Student: The target is the nickel-containing form of superoxide dismutase, an enzyme that disposes of superoxide radicals. The binder is a minibinder of 64 residues. I have both starting sequences here.
Target sequence: MSLLYRVARLLDRVSPAPVAYAHCDIPCGIYDPHHAQMAAHTVVRMVDLINQLEKPGTSSTPEQRQEYTNKLARYIATKEQHSEIAKHEVRVLWGDYFKPDHLKTFPELNDLIWKALKAGSKARQEISLQAAEDLLKATNDIASIYWKTKGLETMRVKAPYPTERETSMGVPAPWTAERRTRGPARPRR
Starting design: SKEEIEEAIEELDEAYYDILEIYKALMERGDISQEQKIALFNAMINYNTSYARIREFLIELLNQ

Structure prediction before any mutation:
């Protein structure tokens, strides 16, 4: 019995990428636009970090050059990984969550999905702040549609990352100046 | 009853606004580190997702 057979049996016991299944790639009815939005924020951050790296000069030591190369490679790898995560999460929402009636209500949806996937591909292949920001904007716009399909309004809030970019959140309909008191009175603040 | 479900939705929405006000007040503090702000933001986003799921369930009950 060869070593290859033993390895093959072990691999058959290990489920493929269980983390990928946790974001509802399987029809589980649990969806979250936050995953695409967070991946897009990470892409923007990696591009900013790449652009902020101090390139080695003629006086740099071999160790300093190796340190620069290692940081650049790690930032690029993370940028590419999260560009693909964002694209994957967008495809999951488009293919598994959104229904034909949603396309009627939100005719811009297919264009937004297309834009997100194209920006994601460019952000993966290039060091482009514009592509990263386009990806983030498209994922926020898609998330806003997602919240509206849940019967919610949307609000843009500034994410507390150094880039200060926005994230779309679902919120209840605008709060009126006078609150209804059909239930227990709300404690004073 | 339908009245009870409607009241639950209203209470859920009111709780969300209260949490959002607490969140905004905390994010304005000068004594919270950037790392703490990021953790709080992620927690608020996770809450937003759970809130939307619970709200949808209540609406489905109301409309059955």
Which part of the target does the binder cover?

Tutor: A mostly nonpolar patch. The target's helices contribute His34, Met38, Trp147 and Lys150, and its strands contribute Met155, Thr167, Met169, Gly170 and Val171. Its loops add Ala159, Pro160 and Tyr161 on one side, and Pro172 and Trp175 on another. Positive charge sits around the rim, for instance at Lys150 and Arg186. The binder lays two helices across this patch. Keep in mind that both the structures and the effects we discuss are computer predictions for the interface, not laboratory measurements.

Student: The first step is Y16F, in the binder's helix 1. What does the old residue do?

Tutor: The binder's Tyr16 hydrogen-bonds to the backbone of the target's Gly170 and lies against Val171 and Pro172. With the change, computed binding goes up, so Y16F is carried forward. Phe16 keeps both nonpolar contacts but gives up the hydrogen bond, and the binder's Asn48 loses its contact with the target's Trp147. A likely reason is that a purely nonpolar ring suits Val171 and Pro172 better than one carrying a hydroxyl.

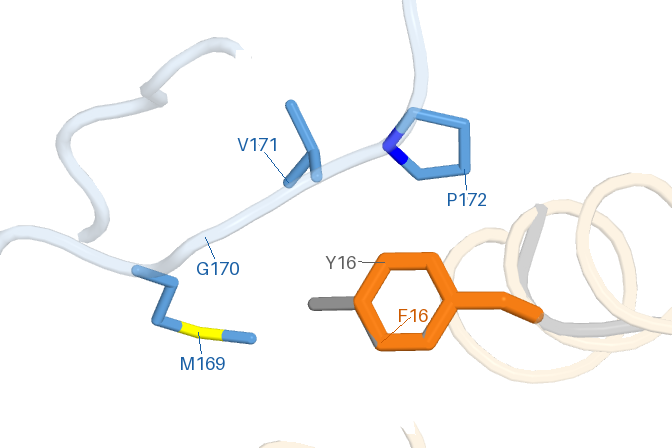
Y16F with the old binder laid onto the new pose, near the target's Met169, Gly170, Val171 and Pro172; the old side chain is gray, the new one orange and the target's residues blue. Dashes in these pictures mark polar contacts in a single prediction; the description keeps to bonds found in a majority of the models.

Student: Next comes E14R/Q34W, one change in each helix.

Tutor: The binder's Glu14 only grazes the target's Trp175 and Arg186, while its Gln34 hydrogen-bonds to the backbone of Pro160. The pair scores level with the best design so far, which therefore stays in place. Arg14 ends up near the target's Arg182, a like charge. Trp34 keeps the hydrogen bond and adds contact with Arg45, and the whole pose shifts. Perhaps gains and losses cancel, but the two changes can't be separated here.

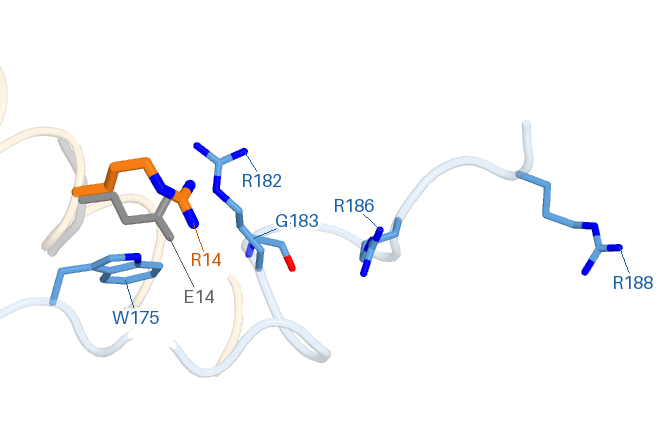
E14R, with the target's Trp175, Arg182, Gly183, Arg186 and Arg188.

Student: Then E10Q/F41D. What are those two residues doing beforehand?

Tutor: The binder's Glu10 has no lasting contact with the target. Its Phe41, in helix 2, sits against the target's Met38, Ala159, Pro160 and Thr167. The double change scores far below the best design so far and is dropped. The prediction no longer settles on a trustworthy placement, so there are no new contacts to read. A negative charge in place of a nonpolar ring at 41 is a plausible cause, though E10Q came along with it.

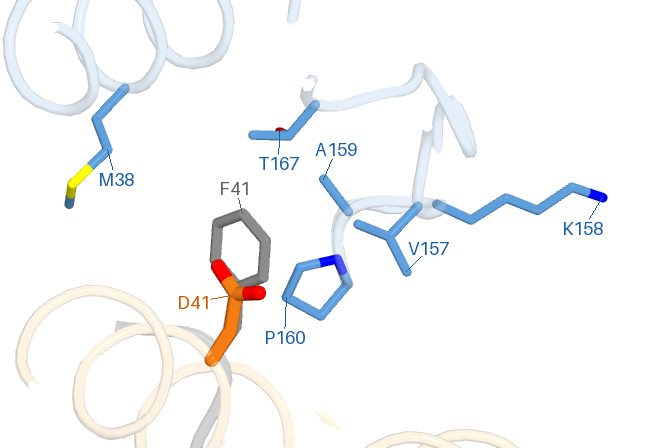
F41D, with the target's Met38, Val157, Lys158, Ala159, Pro160 and Thr167.

Student: What about L58M, near the end of helix 2?

Tutor: The binder's Leu58 makes no lasting contact with the target. Predicted binding is essentially unchanged, and the change isn't kept. Met58 doesn't make contact either, which fits the flat result: one nonpolar side chain replaces another away from the interface.

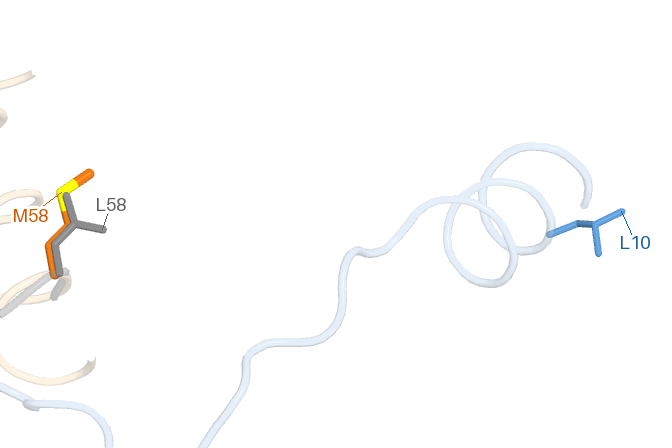
L58M, with the target's Leu10.

Student: And Y23T, in helix 1?

Tutor: The binder's Tyr23 just brushes the target's Lys158. In silico, the variant performs on a par with the best design so far, which remains the reference. Thr23 loses even that light touch. Elsewhere, the binder's Glu4 forms a salt bridge with the target's Arg13, Glu11 meets Arg6 and Leu12 meets Leu3. Those additions bring no clear predicted benefit, and the contacts don't say why.

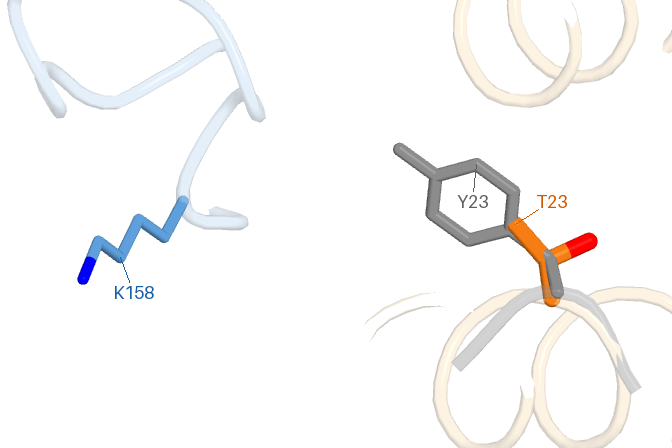
Y23T, with the target's Lys158.

Student: The next step is E21L/A52M. Where do they start from?

Tutor: The binder's Glu21 has no steady partner on the target, and its Ala52 rests against Trp147. Together the changes leave computed binding about where it was, so neither is carried forward. Leu21 now reaches the target's Trp175, and Met52 touches Lys150 as well as Trp147. However, the binder's Ile45 loses its contact with Met169. That loss may offset the added nonpolar contact, so more contacts don't guarantee a better prediction.

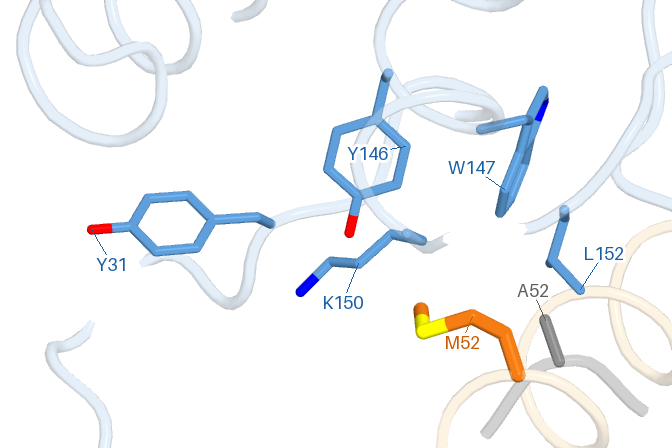
A52M, with the target's Tyr31, Tyr146, Trp147, Lys150 and Leu152.

Student: Now E7R/I38K, which puts two positive charges into the binder.

Tutor: The binder's Glu7 touches nothing steadily, whereas its Ile38 lies against the target's Pro160 and Tyr161. The pair is predicted to bind neither better nor worse, and the best design so far stands. Arg7 comes near the target's Arg6, and Lys38 near Arg45, both like charges. Lys38 still covers Pro160 and Tyr161, which may help explain why so little is lost, even though the binder's Met27 gives up its contact with Pro160.

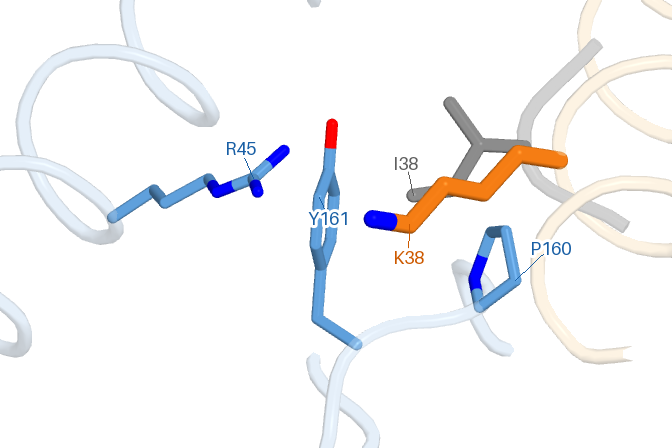
I38K, with the target's Arg45, Pro160 and Tyr161.

Student: Then Q34R/I45L, both in helix 2.

Tutor: The binder's Gln34 hydrogen-bonds to the backbone of the target's Pro160, and its Ile45 sits against His34 and Met169. This double change outperforms the best design so far in silico, and both parts are carried forward. Arg34 keeps the hydrogen bond and adds contact with Pro162. Leu45 touches Met38 and Thr167 besides its earlier partners. The pose shifts too, bringing the binder's Lys37 to Pro160 and Asn48 back to Trp147. Wider contact is a reasonable explanation, but the share owed to each change is unknown.

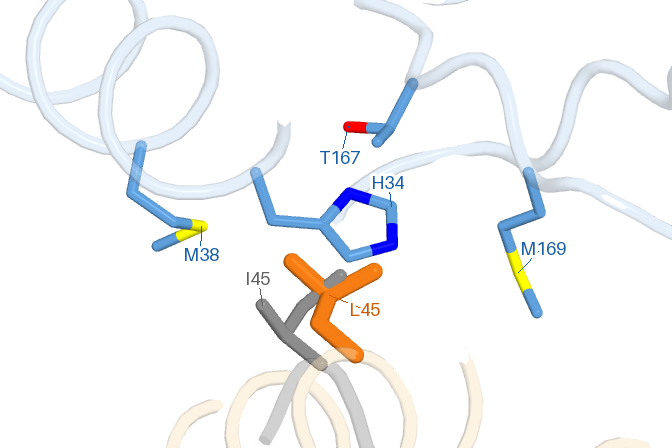
I45L, with the target's His34, Met38, Thr167 and Met169.

Student: Next is A8M, in helix 1.

Tutor: The binder's Ala8 has no lasting contact with the target. The score barely moves, and the best design so far is unchanged. Met8 finds no partner either, so a larger nonpolar side chain has nothing on the target to work with here.

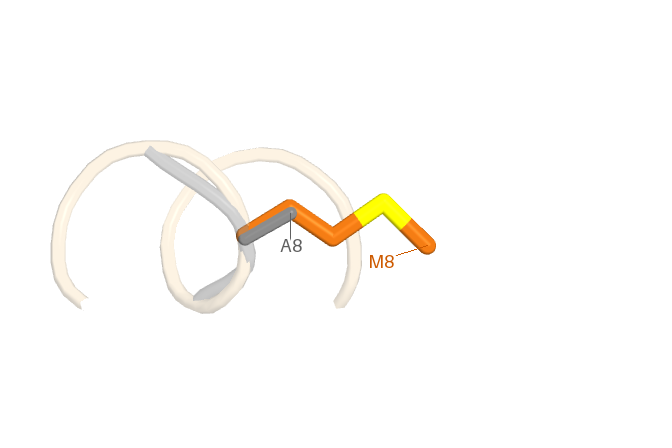
A8M with the old binder laid onto the new pose; no target residue is close enough to be drawn.

Student: And L12Y, one helical turn further along?

Tutor: The binder's Leu12 also lacks a steady contact with the target. This change is expected to hurt binding, and it is rejected. Tyr12 touches nothing on the target, so the contacts don't explain the drop. One possibility is that Leu12 matters within the binder itself, where a larger, more polar side chain fits less well, but that is a guess.

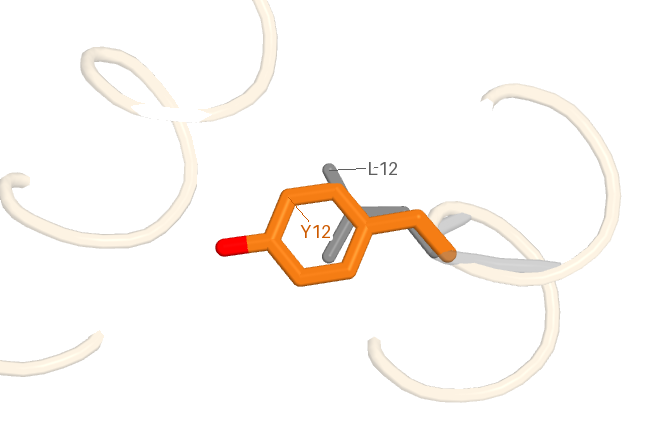
L12Y with the old binder laid onto the new pose; no target residue is close enough to be drawn.

Student: How about N42Q, in helix 2?

Tutor: The binder's Asn42 merely skims the target's Met38. Computed binding holds steady, and the change is not adopted. Gln42 skims Met38 in the same way, as might be expected from two side chains of similar polarity. The binder's Glu14 also gains a salt bridge with the target's Arg186, with no clear predicted gain.

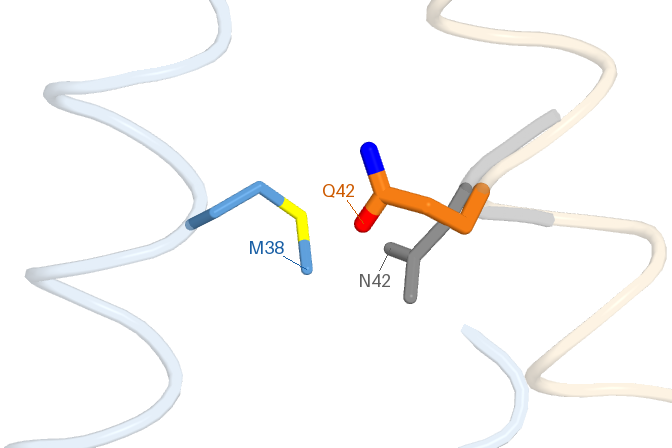
N42Q, with the target's Met38.

Student: The next change is Y51E, also in helix 2.

Tutor: The binder's Tyr51 lies against the target's Leu152 and Pro172. With Glu there, the design is predicted to bind much worse, so Tyr51 stays. Glu51 has no steady contact, and the pose shifts. New contacts from the binder's Glu4 to the target's Arg13, a salt bridge, and from Glu11 to Arg6 don't rescue it. The likely problem is swapping an aromatic ring for a charged side chain beside nonpolar neighbors.

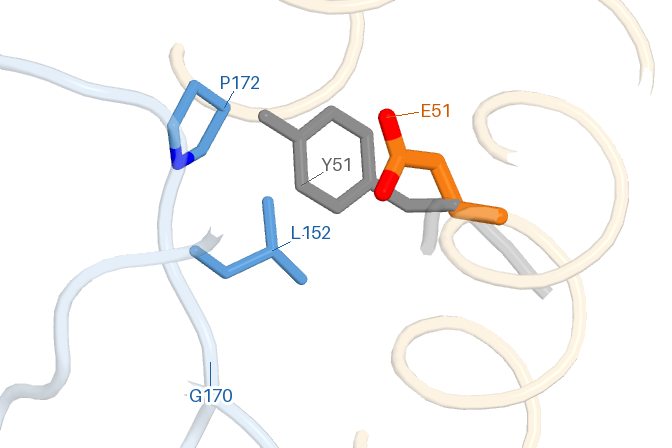
Y51E, with the target's Leu152, Gly170 and Pro172.

Student: Then N48L. What does the Asn do?

Tutor: Quite a lot. The binder's Asn48 hydrogen-bonds to the target's His34 and to the backbone of Gly170, and it also touches Trp147 and Met169. Even so, the Leu version scores above the best design so far and takes its place. Leu48 keeps Trp147, Met169 and Gly170 but loses His34 and both hydrogen bonds. The pose shifts, and three contacts go elsewhere: the binder's Leu20 with Met155, Lys37 with Pro160, and Leu45 with Met38. The likely gain is a nonpolar side chain facing Trp147 and Met169.

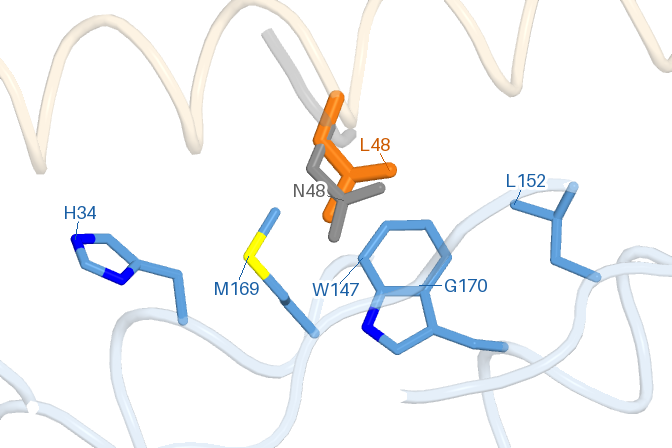
N48L, with the target's His34, Trp147, Leu152, Met169 and Gly170.

Student: Now F16M, back at position 16.

Tutor: The binder's Phe16 sits against the target's Val171 and Pro172. Replacing it with Met lowers computed binding, so Phe16 is retained. Met16 holds on to Pro172 only, although the binder's Leu20 picks up Val171. The binder's Tyr17 loses its hydrogen bond to the backbone of Pro172, and Tyr51 loses its contact with that residue. Met is nonpolar too, so what seems to be missing is the aromatic ring.

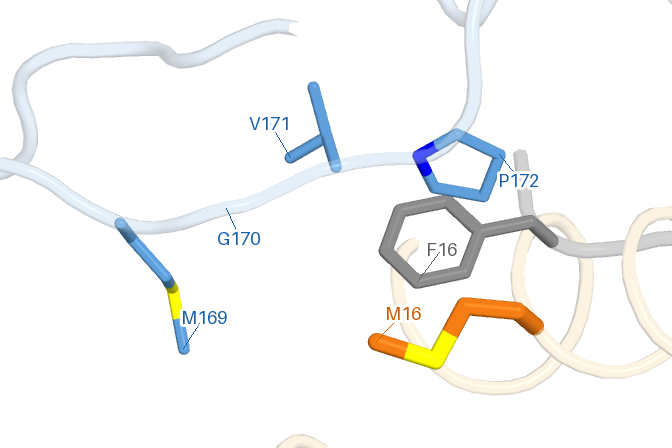
F16M, with the target's Met169, Gly170, Val171 and Pro172.

Student: And F16H/N42A?

Tutor: Phe16 has the same two partners, Val171 and Pro172, and the binder's Asn42 lightly touches the target's Met38 and Tyr161. The pair underperforms the best design so far by a wide margin and is discarded. No reliable placement emerges, so the new contacts can't be judged. His is aromatic but more polar than Phe, which may suit this nonpolar spot poorly. Still, N42A was made at the same time, and its effect alone is untested.

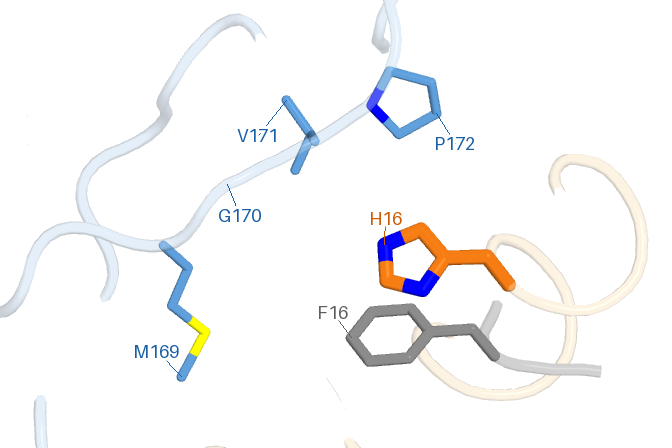
F16H, with the target's Met169, Gly170, Val171 and Pro172.

Student: The next step is A8M/N42Q, two changes seen before, now together.

Tutor: The binder's Ala8 is still without a partner, and Asn42 still only grazes Met38 and Tyr161. The combination makes no real difference to predicted binding, and the best design so far is kept. Met8 reaches nothing, and Gln42 grazes Met38 alone. Both positions appear to lie outside the contacts that matter most.

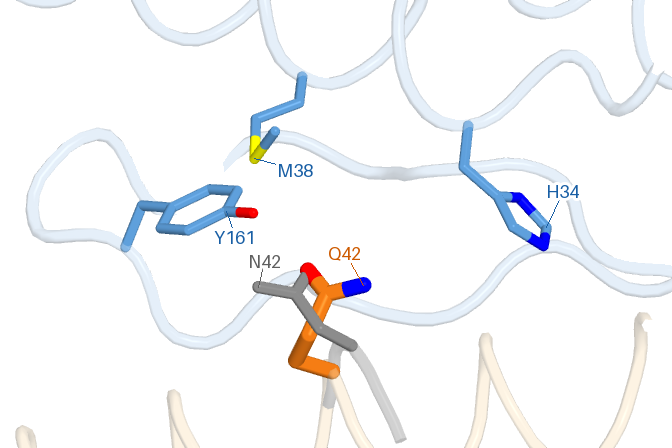
N42Q, with the target's His34, Met38 and Tyr161.

Student: So which design comes out ahead overall?

Tutor: The one carrying Y16F/Q34R/I45L/N48L, which is predicted to bind far better than the starting design. Whether it really binds is unknown.
Final design: SKEEIEEAIEELDEAFYDILEIYKALMERGDISREQKIALFNAMLNYLTSYARIREFLIELLNQ

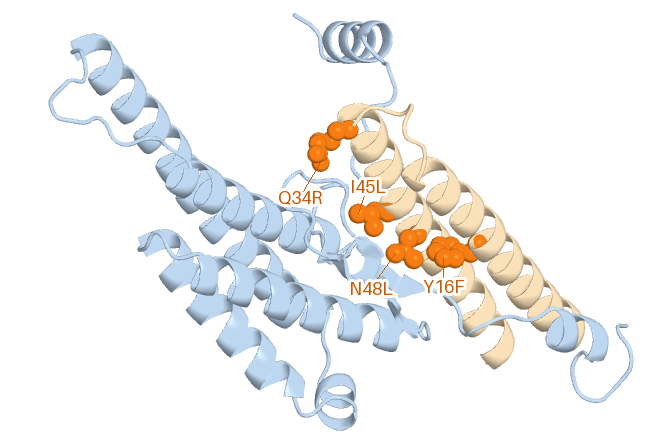
The whole final complex, with the target in pale blue, the binder in pale orange and the side chains that differ from the start as orange spheres.

Student: What does this target want from a binder?

Tutor: The predictions favor nonpolar side chains over the middle of the patch, with aromatic rings at particular spots. At binder position 16, facing Val171 and Pro172, they favor Phe: Tyr and Met score lower, and His does far worse in a pair. Position 51, beside Leu152 and Pro172, favors Tyr over Glu. Position 48, against Trp147 and Met169, favors Leu, even at the cost of hydrogen bonds.

Position 41, near Ala159, Pro160 and Thr167, probably wants to keep its Phe, though Asp was tried only alongside another change. Leu45 and Arg34 are favored as a pair. Arg34 can reach the backbone of Pro160, but its separate value is unproven.

Student: And what should a designer avoid?

Tutor: Above all, negative charge in the nonpolar middle: Glu at 51 is strongly disfavored, and Asp at 41 is the likely culprit in its pair. Positive charge near the target's many arginines brought no predicted gain at positions 7, 14 or 38, each tried in a pair. Glu56, which forms a salt bridge with Lys150, suits the rim better on charge grounds, though it was never varied.

Don't expect much from positions that hardly touch the target, such as 8, 42 and 58. Yet don't assume every such position is free to change, because L12Y is predicted to hurt without touching the target at all.